Side-chain substitutions in a nanobody against a fish TNF superfamily ligand

The target was the tumor necrosis factor ligand superfamily member 11-like protein from Clupeocephala, and the starting design was a 126-residue nanobody (VHH). Every statement about binding here rests on an assessment of predicted structures, so both the contacts and the outcomes were computed, not measured.

Target sequence: MRPNTACLLPVSNLFQTDSVTALKNNSEAVIKETLLSERLTHDNEKKHRQSTPAAHLPIKPSRQTQRVVRATLLHWNPDQGHLSHFGYRDGRILVQKPGLYYIYAKTCFRHYEGLETYAGSGPGSSDGGVQLIQYVHQQRFSQSATSSSPVLMKTGSTRVWRRGDYHMCCQQQGGVFSLRPGDALFVSVSNSWMLDPEAEGSYFGAFRISK

Starting design: EVQLLESGGGEVQPGGSLRLSCAASGFTFSIYRMSWYRQAPGKQREWVSTINAFGFIKYAESVKGRFTISRDNAKNTLYLQMSSLRAEDTAVYYCAAVEVLGEVESGVGGTTTPYWGQGTLVTVKP

Numbering runs sequentially along each chain and follows no antibody scheme. Residues belong to the binder unless identified as the target's.

The starting design sat around the target loop running from Arg140 to Thr146. Arg33 in CDR1 and Tyr37 in the framework hydrogen-bonded to that loop's backbone, while Thr50, Asn52, Phe56 and Lys58 in CDR2 gathered around target Phe141. Nearby, Phe54 lay against target Arg89, Arg92, Leu94 and Ala184. In CDR3, Gly110 and Thr112 paired backbone to backbone with a target strand, at its Ser149 and Ser147 respectively. This design was the first template, meaning the best design so far, on which each variant was built and against which it was ranked.

1. Val100Glu/Val108Asp greatly improved predicted binding. In CDR3, Val100 had rested against target Gln139, whereas Glu100 hydrogen-bonded to it through its backbone. Position 108 only grazed the target before and after. Elsewhere, Glu105 gained a salt bridge with target Arg70, and Val98 met target Thr146. A more acidic loop may have settled better on a surface bearing several arginines, although the two substitutions could not be judged separately. This variant became the template.

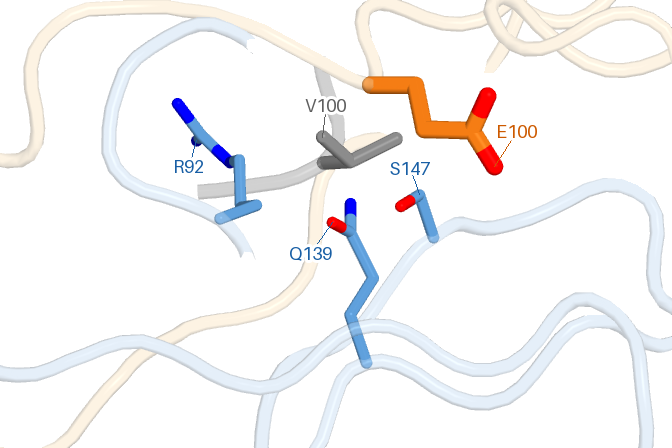
Val100Glu beside target Arg92, Gln139 and Ser147, with the old side chain in gray, the new one in orange and the target's residues in blue. These views use one predicted model apiece and draw its polar contacts as dashes; only those that persist from model to model count as bonds in the text.

2. Ile31Asn/Gly110Ile ranked better. Ile110 kept the backbone pairing with target Ser149 and added packing against target Phe186, plausibly because it offered the ring a hydrophobic surface that glycine lacked. CDR3 also gained backbone hydrogen bonds from Gly102 to target Asp90 and from Ser106 to target Ala71, while Thr111 lost its packing against target Thr146. Position 31 in CDR1 remained at the fringe, near target Arg89. Both substitutions were carried forward.

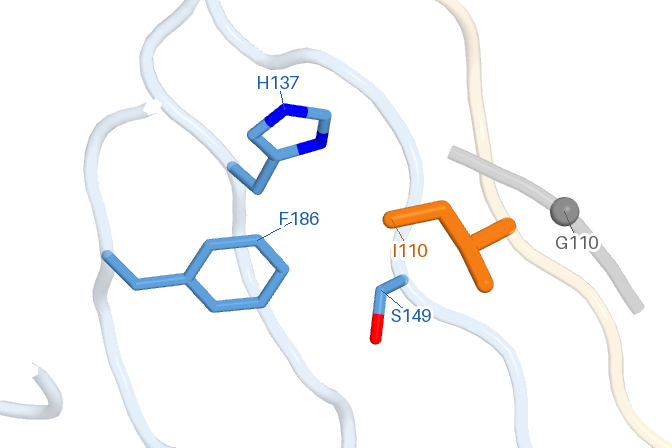
Gly110Ile with target His137, Ser149 and Phe186.

3. Glu100Asp/Gly107Phe reduced predicted binding. The backbone of Glu100 had bonded to target Arg92 and Gln139, but the shorter Asp100 bonded only to the glutamine. Phe107 merely brushed target Tyr135 and Val151, so its ring found little to bury itself against. Despite some new contacts elsewhere, the bonds just gained by Gly102 and Ser106 disappeared, suggesting a less well seated CDR3. The template was kept.

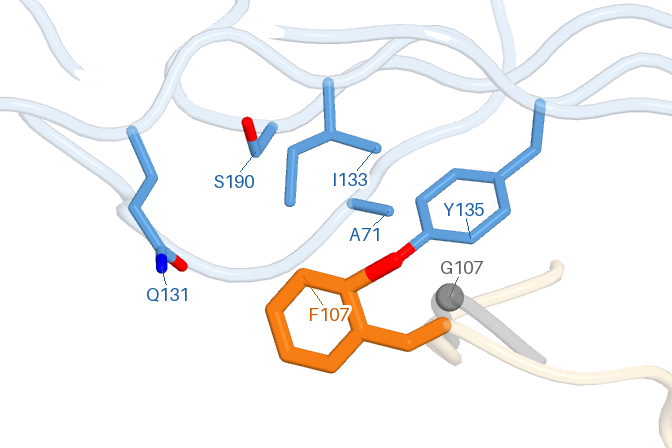
Gly107Phe with target Ala71, Gln131, Ile133, Tyr135 and Ser190.

4. Val98Tyr/Thr112Leu was predicted to be damaging. Near the base of CDR3, Val98 had touched target Thr146 and Ser147, and the tyrosine lay against target Ala145 and Ser147 instead. Leu112 preserved the strand pairing. Arg33, however, lost its bonds to the backbone of target Ser144 and Thr146, gaining one to target Arg140. The added bulk may have disturbed the fit around this target loop, and neither substitution was retained.

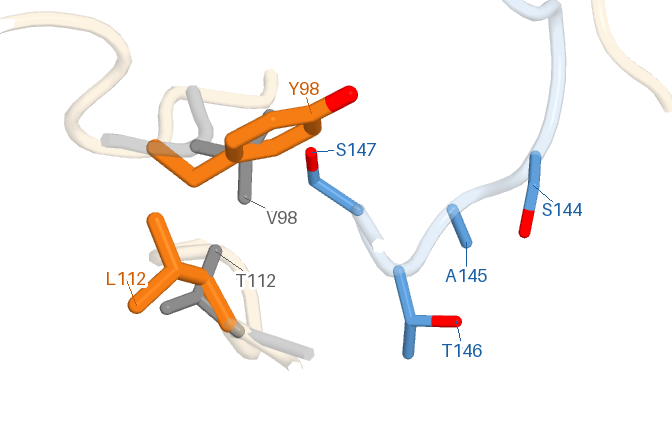
Val98Tyr/Thr112Leu alongside target Ser144, Ala145, Thr146 and Ser147.

5. Phe56Thr/Ile57Lys ranked far worse, leaving the template in place. The Phe56 ring in CDR2 had spanned target Leu94, Gln96, Phe141, Pro181 and Gly182. Threonine reached only target Phe141 and Gly182. Ile57 had scarcely met the target, and Lys57 made no consistent contact. The loss of broad aromatic packing was the likelier cause, though the lysine could have contributed.

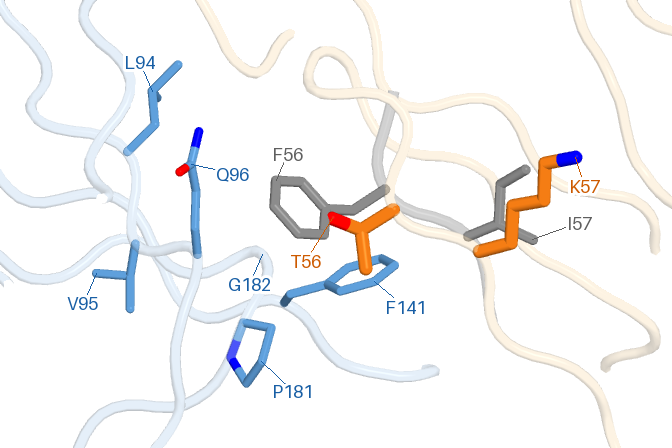
Phe56Thr/Ile57Lys with target Leu94, Gln96, Phe141, Pro181 and Gly182.

6. With Phe56Ile/Gly107Lys, predicted binding was sharply reduced. Like threonine, isoleucine retained only the contacts with target Phe141 and Gly182, which suggested that hydrophobicity could not replace the reach and flat face of a ring. Lys107 gained packing and a backbone hydrogen bond with target Tyr135, but whether it helped or hurt could not be told from this pair. The variant was set aside.

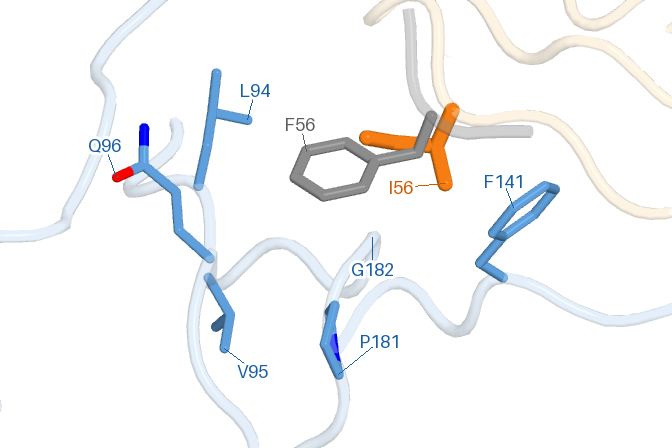
Phe56Ile with target Leu94, Gln96, Phe141, Pro181 and Gly182.

7. Gly107Glu/Gly109Asp was predicted to be advantageous. Both CDR3 glycines had only skimmed the surface. Glu107 now lay against target Arg70 and Tyr135, while Asp109 rested on target Pro150 and hydrogen-bonded to the backbone of target Val151. An acid near an arginine was a plausible charge match, and replacing two glycines may also have made the loop less floppy. The pair joined the template.

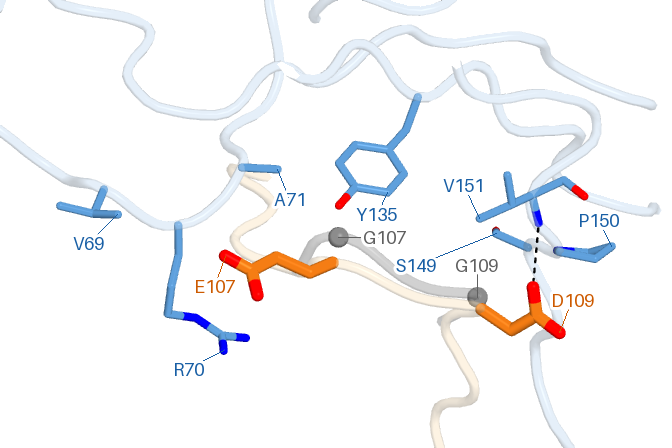
Gly107Glu/Gly109Asp with target Arg70, Tyr135, Pro150 and Val151.

8. Phe56Asn/Pro114Asn ranked far worse and was dropped. The small, polar Asn56 made only glancing contact with the patch that phenylalanine had covered. At the end of CDR3, Pro114 had rested on target Ala145, whereas Asn114 found no steady partner. Tyr37 also lost its bonds to the backbone of target Qln143 and Ala145, and Arg33 no longer leaned on target Phe141. The hold on this target loop thus appeared to loosen in several places at once.

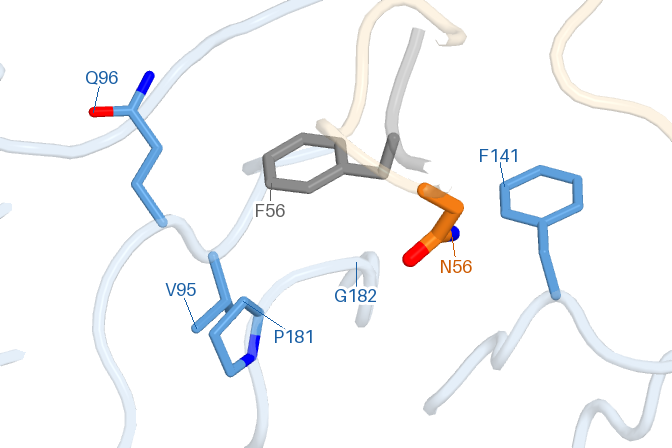
Phe56Asn with target Val95, Gln96, Phe141, Pro181 and Gly182.

9. Ser106Arg/Ile110Leu reduced predicted binding. Arg106 kept the backbone pairing with target Ala71, and Leu110 still paired with target Ser149 and covered target His137 and Phe186. Further along CDR3, Gly102 lost its bond to target Asp90, but Glu103 also escaped the like charge of that aspartate, and Val98 and Val104 gained packing. These mixed changes did not clearly explain the result. The template stood.

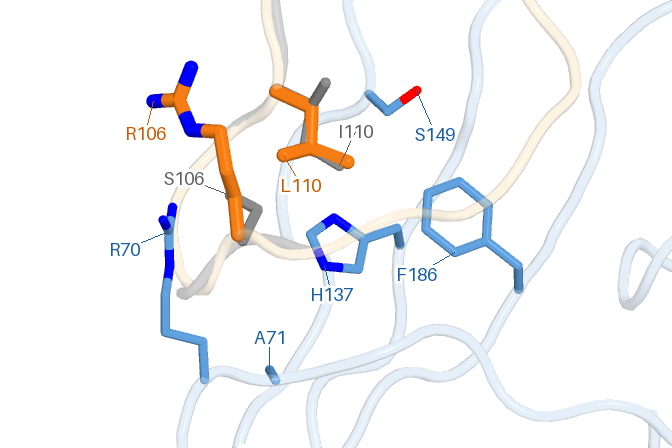
Ser106Arg/Ile110Leu with target Arg70, Ala71, His137, Ser149 and Phe186.

10. Arg33Lys/Asp108Glu left predicted binding essentially unchanged. Lysine reproduced arginine's packing against target Phe141 and its bonds to the backbone of target Ser144 and Thr146, adding one to target Ser142. Either long, positive side chain seemed able to donate hydrogen bonds to the loop's carbonyls. Glu108 remained as peripheral as the aspartate, near target His137 and Val151. The pair was not adopted.

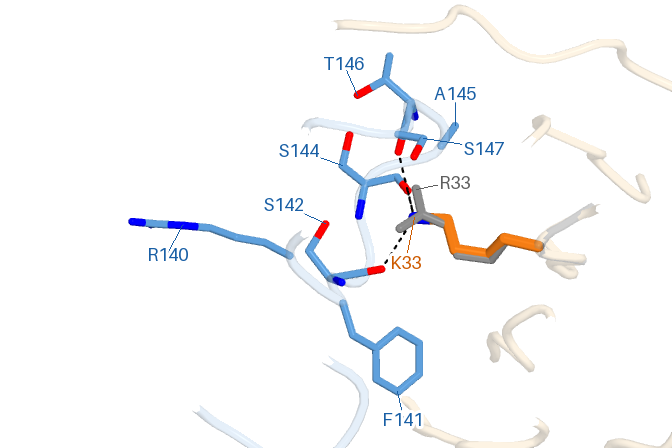
Arg33Lys with target Phe141, Ser142, Ser144 and Thr146.

11. Arg33Ser/Glu100Gly was predicted to be severely damaging. The variant could not be placed reliably on the target, so its contacts could not be read. Serine was probably too short to bridge the target loop as Arg33 had. Glu100 had bonded to target Arg92 and Gln139 through its backbone, which glycine may have made too mobile. Either change could have been responsible, and both were discarded.

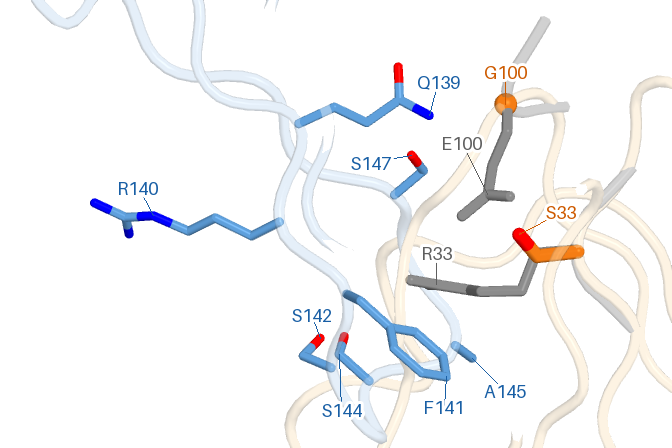
Arg33Ser/Glu100Gly laid onto the template's pose, with target Gln139, Phe141, Ser144 and Ser147.

12. Ile110Ser/Thr111Gln ranked worse. Ser110 gave up the packing against target His137 and Phe186 along with the backbone pairing to target Ser149, remaining only loosely near the strand. Gln111 likewise lacked the close contact that threonine had made with target Thr146. This stretch of CDR3 seemed to lie less snugly along the target, and the template did not change.

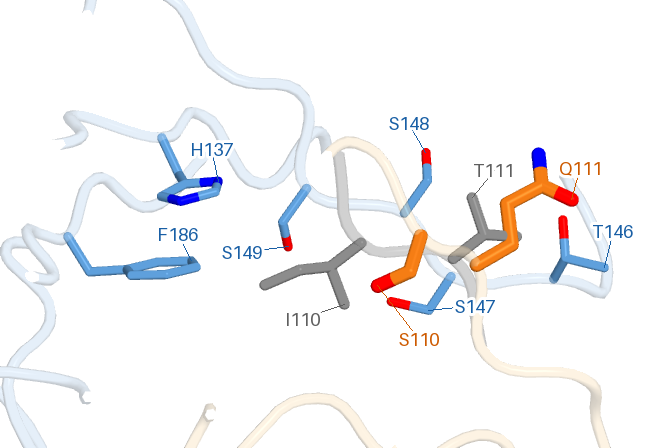
Ile110Ser/Thr111Gln with target His137, Thr146, Ser149 and Phe186.

13. Arg33Lys/Thr112Gly was predicted to be tolerated, ranking about level with the template without replacing it. Lys33 again preserved arginine's contacts and added a bond to target Ser142. Gly112 maintained the pairing with target Ser147 and made a further backbone bond to it. Since position 112 engaged the target through its main chain, the threonine side chain appeared dispensable in this setting.

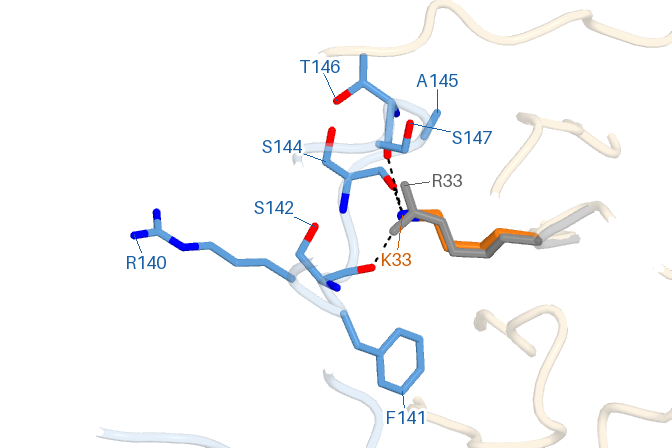
Arg33Lys beside target Arg140, Phe141, Ser142, Ser144 and Thr146.

14. Val98Tyr/Gly102Tyr greatly reduced predicted binding. Tyr98 left target Ser147 for target Ala145, while Tyr37 lost its hold on that alanine and Arg33 traded a bond to target Thr146 for one to target Ser142. Tyr102 gained contacts with target Gln139 and Ser149 and kept the backbone bond to target Arg92, but lost the one to target Asp90. As in variant 4, larger side chains seemed to make their contacts at the expense of existing ones. Neither tyrosine was kept.

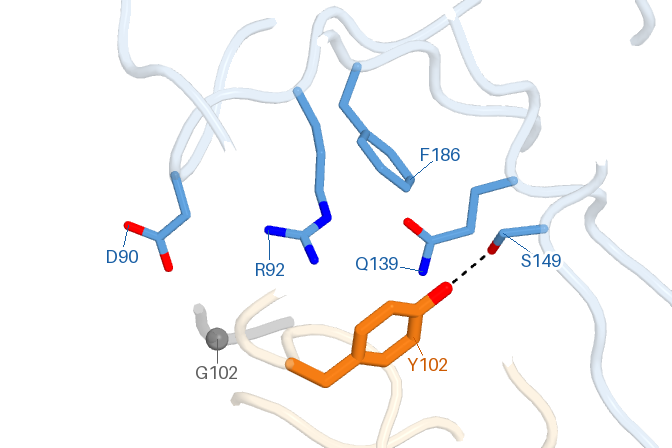
Gly102Tyr with target Asp90, Arg92, Gln139, Ser149 and Phe186.

15. Ile110Ser/Thr112Gln ranked worse and was not carried forward. This time both backbone pairings, with target Ser149 and Ser147, survived. Missing were the packing of position 110 against target His137 and Phe186 and that of framework Trp116 against target Ala145. Together with variant 12, this suggested that the isoleucine side chain mattered beyond the strand pairing, although serine was never tested alone.

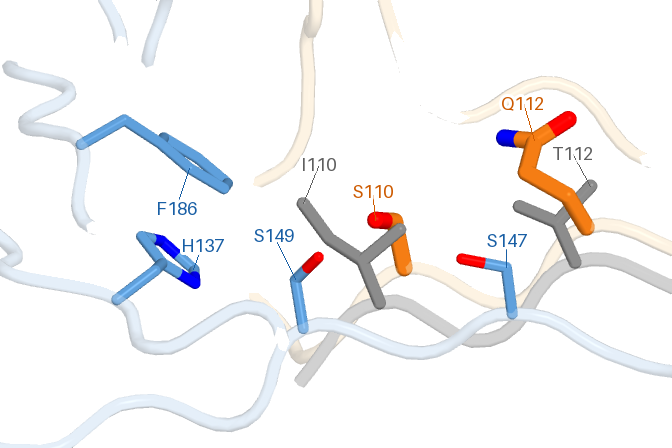
Ile110Ser/Thr112Gln with target His137, Ser147, Ser149 and Phe186.

16. For Ala53Gln/Asp109Glu, predicted binding was reduced. In CDR2, Gln53 lost the backbone bond that alanine had made to target Arg89. The longer Glu109 still rested on target Pro150, but bonded to target Ser148 instead of the backbone of target Val151. New contacts from Arg33 and Glu100 apparently did not compensate, and the template was retained.

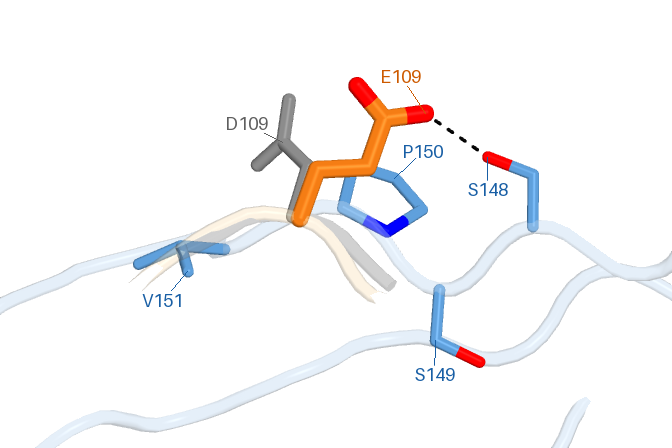
Asp109Glu with target Ser148, Ser149, Pro150 and Val151.

The best design overall was variant 7, which carried Ile31Asn/Val100Glu/Gly107Glu/Val108Asp/Gly109Asp/Gly110Ile. It ranked far better than the start, and its interface was predicted with confidence.

Final design: EVQLLESGGGEVQPGGSLRLSCAASGFTFSNYRMSWYRQAPGKQREWVSTINAFGFIKYAESVKGRFTISRDNAKNTLYLQMSSLRAEDTAVYYCAAVEELGEVESEDDITTTPYWGQGTLVTVKP

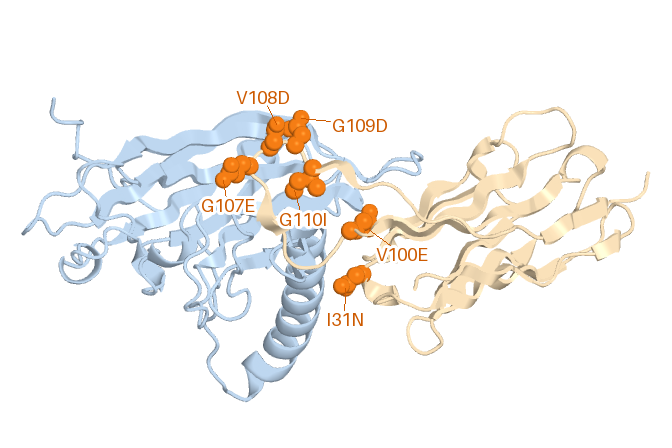
The whole final complex, with the target in pale blue, the binder in pale orange and the side chains that differ from the start as orange spheres.

Against this target, the predictions favored a binder that enclosed target Phe141 and hydrogen-bonded to the backbone of its loop. That meant an aromatic ring at position 56 and a long, positive donor, arginine or lysine, at 33, supported by Tyr37. They also favored a CDR3 that paired its backbone with target Ala71, Leu73, Ser147 and Ser149, placed isoleucine at 110 against target His137 and Phe186, and carried acidic residues at 100 and 107 to 109, with Glu105 bridging to target Arg70. There was some latitude at 108, which accepted either acid, and at 112, which accepted glycine.

Because substitutions came in pairs, the preference at any single position remained an inference. The most consistent warnings were against smaller, nonaromatic residues at 56, serine at 110 and tyrosine at 98. Variants that shortened Glu100, put serine at 33 or enlarged Ala53 or Gly102 also ranked worse. Overall, the predictions favored adding side-chain contacts where the existing packing and backbone hydrogen bonds could stay in place.